# Nanobody substitutions against a DUF7352 protein

The target is a DUF7352 domain-containing protein from Oceanospirillaceae.

Target sequence: MNAIHKYRLEVSDSTNTLQLKEGYRVVRFEYLVAEKGLFMWVEEPLRADVPTCEAAFRVAMTGKPVAMSYEYLDTALDPFGPEAYHLFRVETERQVQSGPEPKLVHHQAA

Starting nanobody, numbered sequentially along the chain: QVQLQESGGGLVQPGGSLRLSCAASGRTVSLTLMGWFRQAPGKGREFVASIKVAGDRTDYTDSVKGRFTISRDNAKNTMYLQMNNLKPEDTATYYCARLYVLISGGLLIFEMHWGQGTQVTVSS

The predicted pose of the binder on its target:
């Protein structure tokens, strides 16, 4: 059984570090007007015996370069302006699951 | 360089419909998102609608939900905005936008490319 949890993220040059259940999956990234912030929805296992891991994420604005090693996940648009915010998973020492490279649009055949 | 050309704007009565088109010239790699923004006189440019290439996920600003529909035709490299039940507050210059990721020197850089805009006027 899984649940979807919402996490606030900050736009900065530093990473957003969270403790997430192993096997988590990022499902959505949006700017929420009512909360004036950027949020990530994560599907996580509910079983108590599933350990947590340290997961790191970076949010960068359009035009800010980031390392190619970061896994692009999603983009959120600011509804009050032309700003765009890009979400990346930052590789941690041992985090990366055996999934393929990012399944995100710019790396997949369209 | 990618060039974007909007078309389909015009003058329409309240309750009317228009369909905007945004065609891109040239082949582009790493397109991630397409969208429409609008700017009314004396106001900032605001988000209207977007479509993400992965999964064709669409998003709309609240004031247009149920009235506007964003879509795309990959074979024609064209994005559309169908605008129904238009209201005077929809009057604005509409800009199409495309978000690309570039790879240079081991870095990823996102760039937003804009069209020149097409005028939509809703007036009784």

Every structure and binding effect described here is computed, and none is measured.

## CDR1 and CDR3

Step 1 changes the binder's threonine 32 to tyrosine and leucine 108 to methionine. In this model, the pair appears to leave the binder better at binding the target. In CDR1, Thr32 only grazes the target's Tyr72, whereas Tyr32 rests against it and reaches Leu104 and Val105 in the target's tail, hydrogen bonding to their backbone. In CDR3, Met108 keeps leucine's backbone hydrogen bond to target Val66 and its packing with Val66 and Met68, and adds Phe88. Both side chains plausibly benefit from longer reach, though their shares cannot be separated. This design becomes the reference, the one that new variants are built on and compared with.

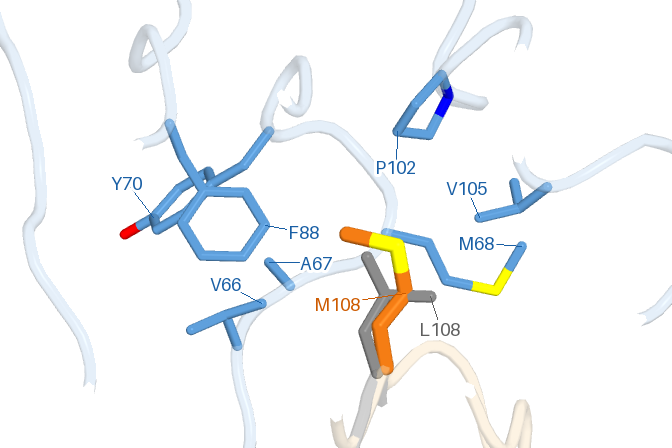
Leucine 108 to methionine near target Val66, Met68 and Phe88, with the old side chain gray, the new one orange and target residues blue. Here and below, any dashes link polar atoms that lie close in one sampled model; the description keeps to bonds found in a majority of the models.

In step 2, the binder is altered by changing tyrosine 100 to phenylalanine. Its predicted grip on the target stays about as it was. Neither ring makes a lasting target contact from this CDR3 position, so the hydroxyl seems to matter little. The reference keeps Tyr100.

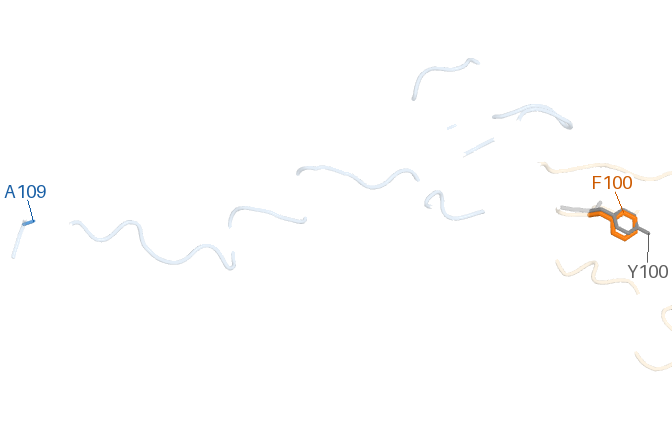
Tyrosine 100 to phenylalanine, shown with target Ala109.

Step 3 changes valine 29 to isoleucine and methionine 108 to isoleucine. Relative to the reference, this variant is predicted to bind worse. Position 29 in CDR1 has no stable target contact with either residue. Ile108 retains the backbone bond and the contact with target Met68, but stops packing against Val66 and Phe88. A shorter, branched side chain may fill this hydrophobic patch less well, although the two substitutions are not tested apart. Neither is kept.

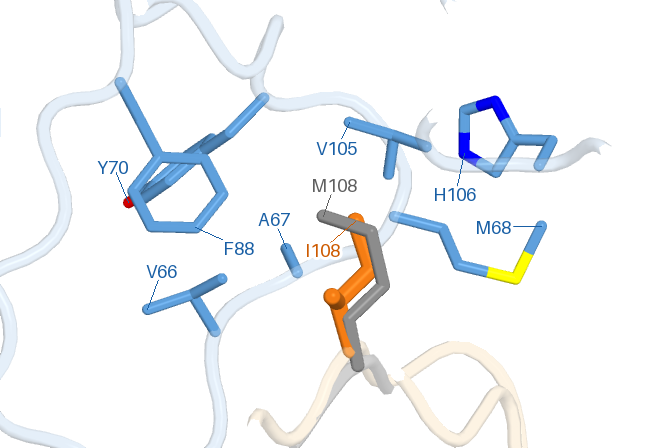
Methionine 108 to isoleucine beside target Val66, Met68, Tyr70 and Phe88.

Step 4 changes leucine 33 to tyrosine and leucine 99 to lysine. In this model, they appear to leave the binder far worse at binding. In the reference, Leu33 of CDR1 lies against target Leu77, and Leu99 of CDR3 against target His86. The variant cannot be placed reliably on the target, so its contacts are unknown. Tyrosine may crowd the first site, or lysine may bury a charge at the second. Both leucines stay.

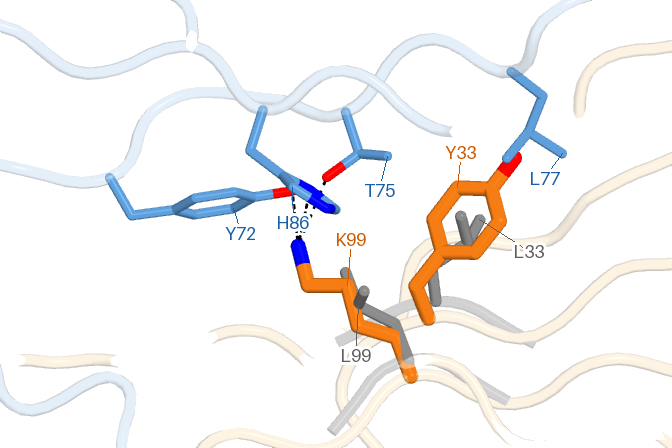
Leucine 99 to lysine and leucine 33 to tyrosine, with target Thr75, Leu77 and His86.

## CDR2 and the CDR3 loop

In step 5, the binder is altered by changing lysine 52 to arginine and aspartate 56 to glycine, both in CDR2. Its predicted grip is thereby tightened. Arg52 makes the same salt bridge to target Asp74 and the same hydrogen bond to the Thr75 backbone as lysine, and position 56 has no persistent contact before or after. The contacts therefore do not explain the gain. Arginine might hold the carboxylate with better geometry, or glycine might ease the loop's turn. Both substitutions enter the reference.

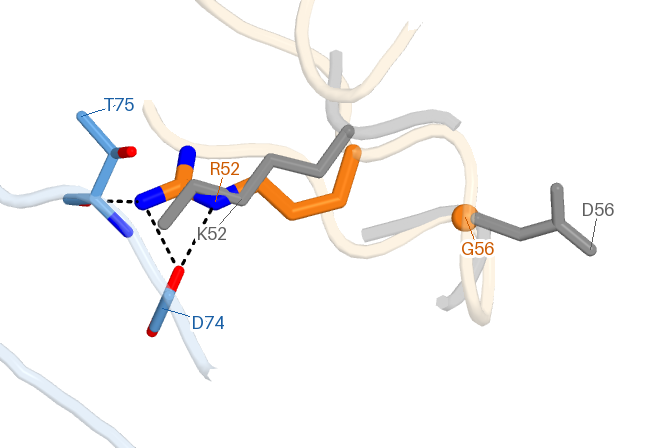
Lysine 52 to arginine and aspartate 56 to glycine, with target Asp74 and Thr75.

Step 6 changes aspartate 59 to tryptophan and isoleucine 103 to phenylalanine. Relative to the reference, the result is expected to bind far worse. Asp59 in CDR2 forms a salt bridge with target Arg28 while sitting near the like-charged Glu30. Trp59 leans on Glu30 but gives up the bridge. In CDR3, Phe103 meets target Met68 just as isoleucine does, and elsewhere binder Leu33 parts from target Leu77. The lost charge pair is a likely cause, though this step alone cannot establish it. The reference is unchanged.

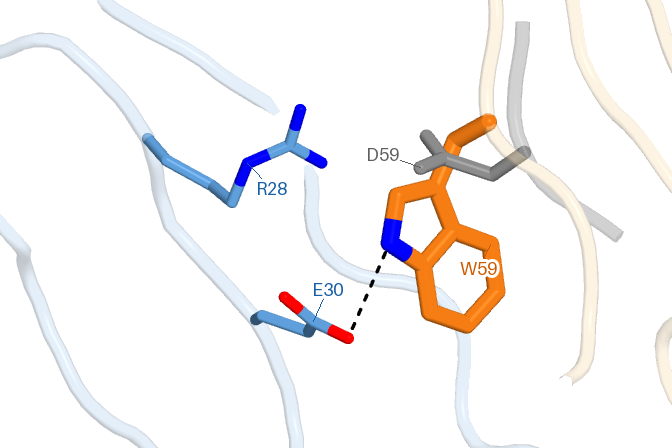
Aspartate 59 to tryptophan, with target Arg28 and Glu30.

Step 7 changes glycine 106 to tryptophan and methionine 108 to phenylalanine. In this model, the pair appears to make binding far worse. Both CDR3 positions keep their backbone hydrogen bonds, 106 to target Met68 and 108 to target Val66. Trp106 adds contact with target Pro102, and binder Leu107 gains Val66. However, where Met108 in this reference nestles among target Val66, Met68, Tyr70 and Phe88, Phe108 packs only with Met68. A rigid ring may fit the patch poorly, and replacing glycine may also strain the loop. Both are discarded.

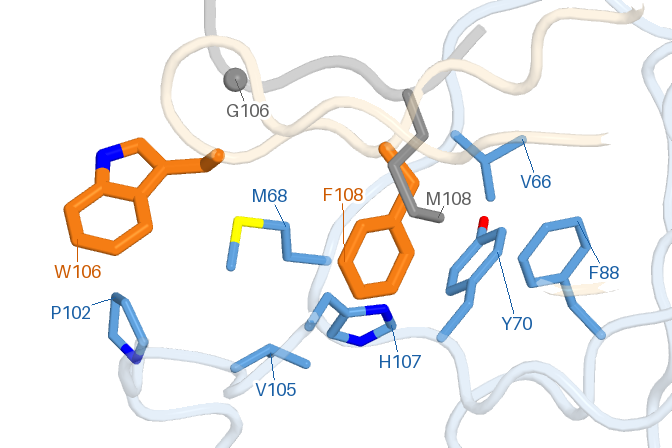
Methionine 108 to phenylalanine and glycine 106 to tryptophan, with target Val66, Met68, Tyr70, Phe88 and Pro102.

In step 8, the binder is altered by changing leucine 99 to tyrosine and leucine 107 to methionine. Its modelled grip is thereby loosened. Tyr99 trades leucine's contacts with target Thr75 and His86 for Leu77, Ala84 and a hydrogen bond to the Pro82 backbone. Met107 extends from target Pro65 to Val66 and Ala67. Elsewhere, binder Met112 gains target Thr62, while binder Arg57 no longer lies against target Arg28. The added contacts bring no net benefit, perhaps because the compact leucine at 99 sits better beside His86. The reference stands.

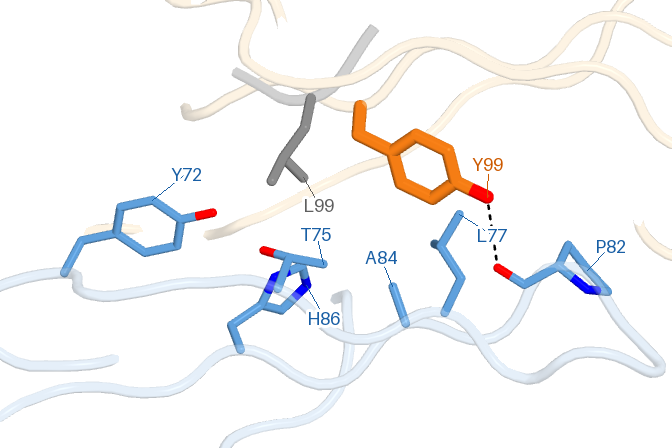
Leucine 99 to tyrosine among target Thr75, Leu77, Pro82, Ala84 and His86.

## The charged patch and the flanking loops

Step 9 changes arginine 57 to tryptophan and aspartate 59 to asparagine. Relative to the reference, this binder is predicted to bind far worse. Binder Arg57 normally forms a salt bridge with target Asp74 and lies against target Arg28 despite their like charges, while binder Asp59 pairs with that same Arg28. The variant yields no trustworthy binding arrangement. Removing both charges plausibly dismantles this small network, and neither substitution is retained.

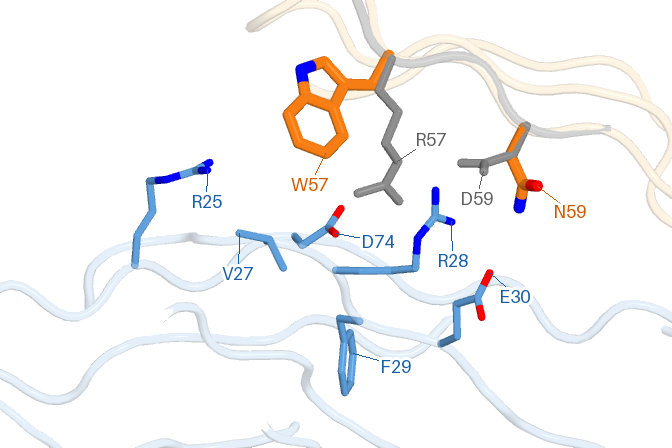
Arginine 57 to tryptophan and aspartate 59 to asparagine, laid onto the earlier design's pose with target Arg28, Glu30 and Asp74.

Step 10 changes only arginine 57 to lysine. In this model, it appears to leave the binder worse at binding the target. Lys57 holds no steady contact, so the bridge to target Asp74 disappears and the binder shifts. Binder Asp59 loses target Arg28 and binder Leu33 loses target Leu77, although framework Phe37 gains target Pro82. Positive charge alone seems insufficient here: arginine's reach and broad, flat tip probably matter. Arg57 stays.

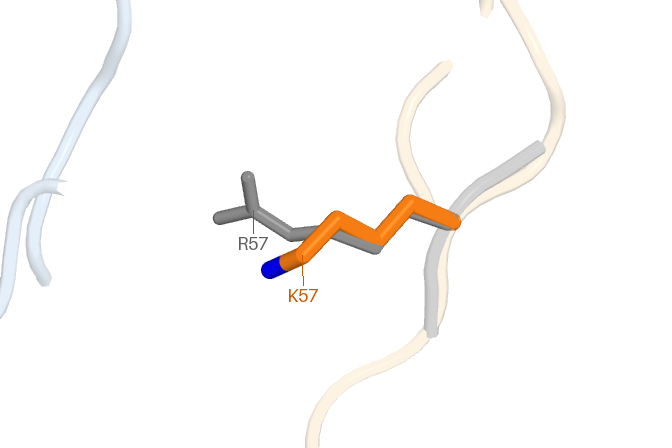
Arginine 57 to lysine, with the old binder laid onto the new pose and no target residue close enough to draw.

In step 11, the binder is altered by changing serine 50 to tyrosine and methionine 108 to leucine. Its predicted grip is thereby greatly loosened, and no dependable pose emerges. Ser50 in CDR2 only brushes target Leu77, and there may be no room for a ring there. Leu108 gives up methionine's reach, but it is compatible with a bound pose in the starting design. Suspicion thus falls more on Tyr50, without a separate test. Neither is carried forward.

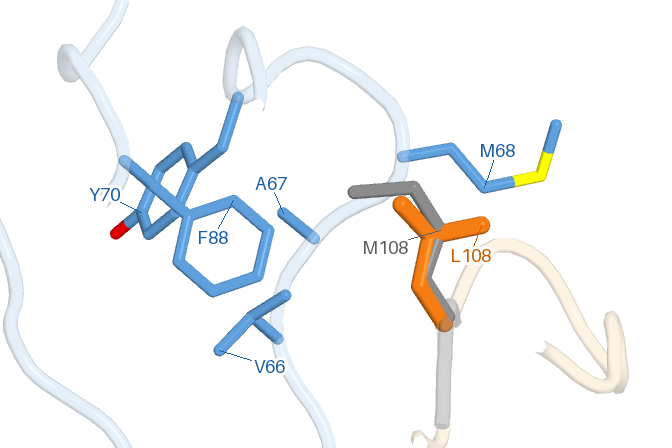
Methionine 108 to leucine, with target Val66, Met68, Tyr70 and Phe88.

Step 12 changes tyrosine 32 to tryptophan and leucine 107 to tyrosine. Relative to the reference, the pair is expected to bind worse. Trp32 keeps target Tyr72 and adds Ala109 and Ala110 at the target's end, while Tyr107 spreads from target Pro65 to Val66 and Ala67. Meanwhile, established packing is lost between binder Leu33 and target Leu77, binder Arg57 and target Arg28, and binder Met108 and target Val66. The larger rings may gain peripheral contacts at the cost of the central fit. Both are dropped.

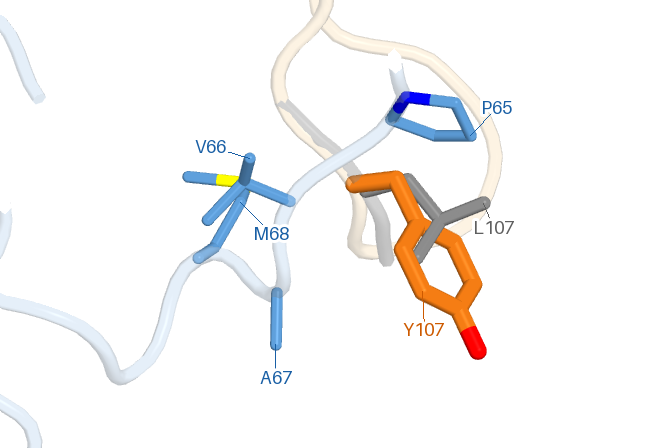
Leucine 107 to tyrosine along target Pro65, Val66 and Ala67.

Step 13 changes aspartate 59 to tryptophan on its own. In this model, it appears to leave the binder far worse at binding. Trp59 hydrogen bonds to target Glu30, but the salt bridge to target Arg28 is gone. Framework Phe47 also loses a backbone hydrogen bond to target Pro79, and binder Met108 loses target Tyr70. This substitution could by itself account for the drop in step 6, and it suggests that a small acid facing Arg28 is worth its proximity to Glu30. Asp59 stays.

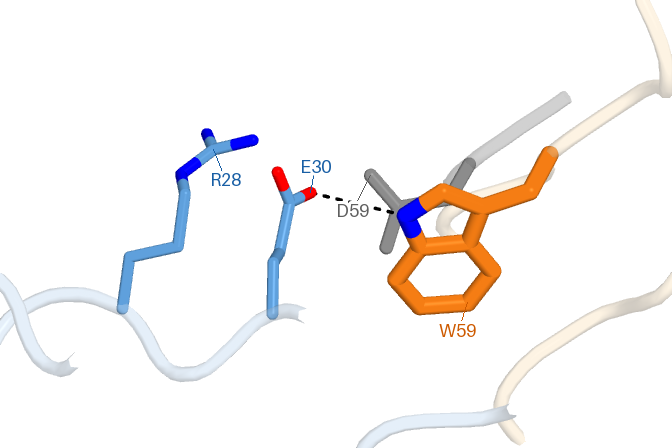
The single substitution of aspartate 59 to tryptophan, beside target Arg28 and Glu30.

## The far end of CDR3 and the Tyr72 contact

In step 14, the binder is altered by changing methionine 112 to phenylalanine. Its computed grip is thereby tightened. Met112 in CDR3 only skims target Thr62, Leu77 and Ala84, whereas Phe112 settles against Ala84. A firm, flat ring may cover that small nonpolar side chain better than a flexible chain can. The gain comes even though binder Leu33 loses target Leu77, binder Leu99 loses target Thr75, and the backbone bond from binder Phe47 to target Pro79 lapses. Phe112 joins the reference.

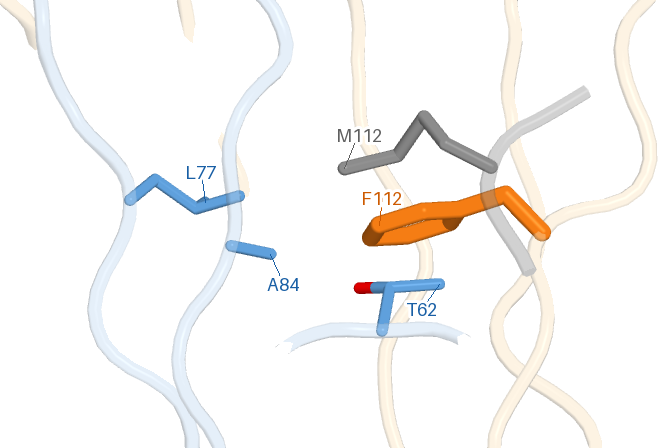
Methionine 112 to phenylalanine, with target Thr62, Leu77 and Ala84.

Step 15 changes isoleucine 109 to threonine. Relative to the reference, the variant is predicted to bind about the same. Ile109 in CDR3 lies over target Gly63 and Pro65, and the smaller, more polar threonine keeps only Gly63. Its contact with Pro65 seems to contribute little. The reference keeps isoleucine.

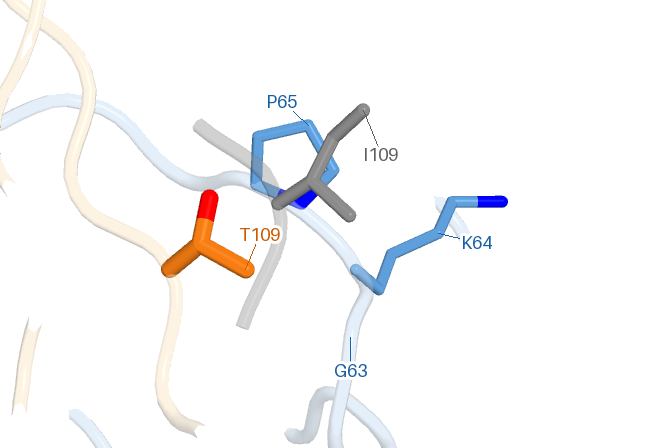
Isoleucine 109 to threonine beside target Gly63, Lys64 and Pro65.

Step 16 changes tyrosine 32 to leucine. In this model, it appears to leave the binder worse at binding the target. Both residues touch target Tyr72, and binder Leu99 even regains target Thr75, so the contacts offer no clear explanation. An aromatic ring of tyrosine's size may simply match Tyr72 better. Tyr32 is retained.

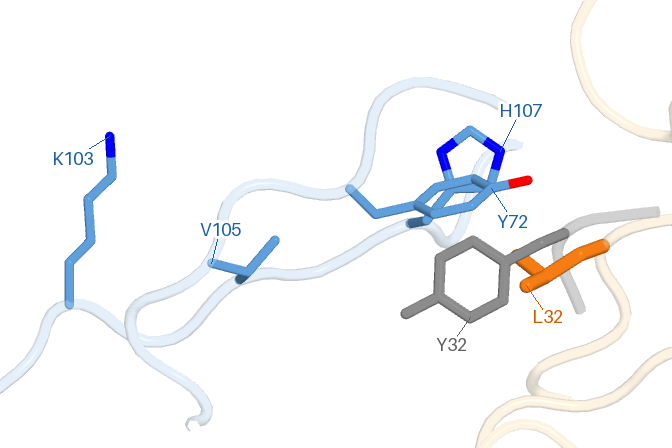
Tyrosine 32 to leucine, with target Tyr72, Lys103, Val105 and His107.

## The whole interface

The best design is the reference from step 14, carrying Tyr32, Arg52, Gly56, Met108 and Phe112. It is predicted to bind far better than the starting nanobody, with a confidently modelled interface.

Final sequence: QVQLQESGGGLVQPGGSLRLSCAASGRTVSLYLMGWFRQAPGKGREFVASIRVAGGRTDYTDSVKGRFTISRDNAKNTMYLQMNNLKPEDTATYYCARLYVLISGGLMIFEFHWGQGTQVTVSS

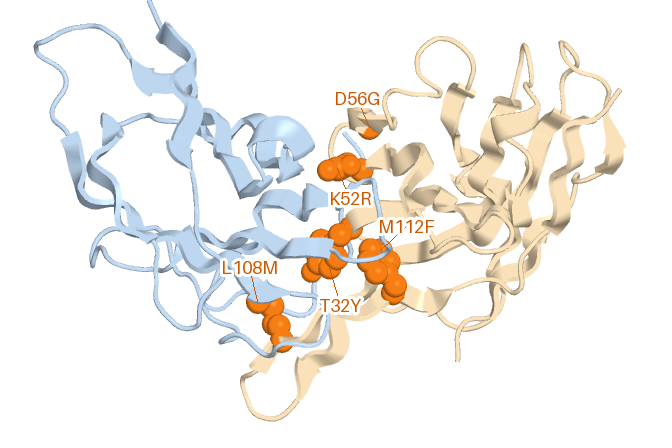
The whole final complex, with the target pale blue, the binder pale orange and side chains that differ from the start as orange spheres.

The predictions favor a CDR3 that pairs backbone to backbone with the target, through binder Gly106, Met108 and Phe110 to target Met68, Val66 and Gly63. At 108 they favor flexible, unbranched methionine, which reaches target Val66, Met68, Tyr70 and Phe88. Around it they favor tyrosine at 32 against target Tyr72, phenylalanine at 112 against target Ala84, and compact leucine at 99 against target His86. Binder Phe110, which meets target Tyr72, His86 and Phe88, and framework Phe37 and Phe47, which cover target Leu77, also form part of the modelled interface but are never varied.

In CDR2, the predictions favor complementary charges: arginines at 52 and 57 for target Asp74, and aspartate at 59 for target Arg28. Positions 100 and 109 tolerate the modest substitutions tried. The clearest things to avoid are lysine at 57, tryptophan at 59 and leucine at 32, each predicted to weaken binding on its own. Larger residues at 33, 50, 99, 106 and 107 also warrant caution, though they are tested only in pairs. New contacts at the rim seem to be a poor trade when the salt bridges or the packing around Met108 give way.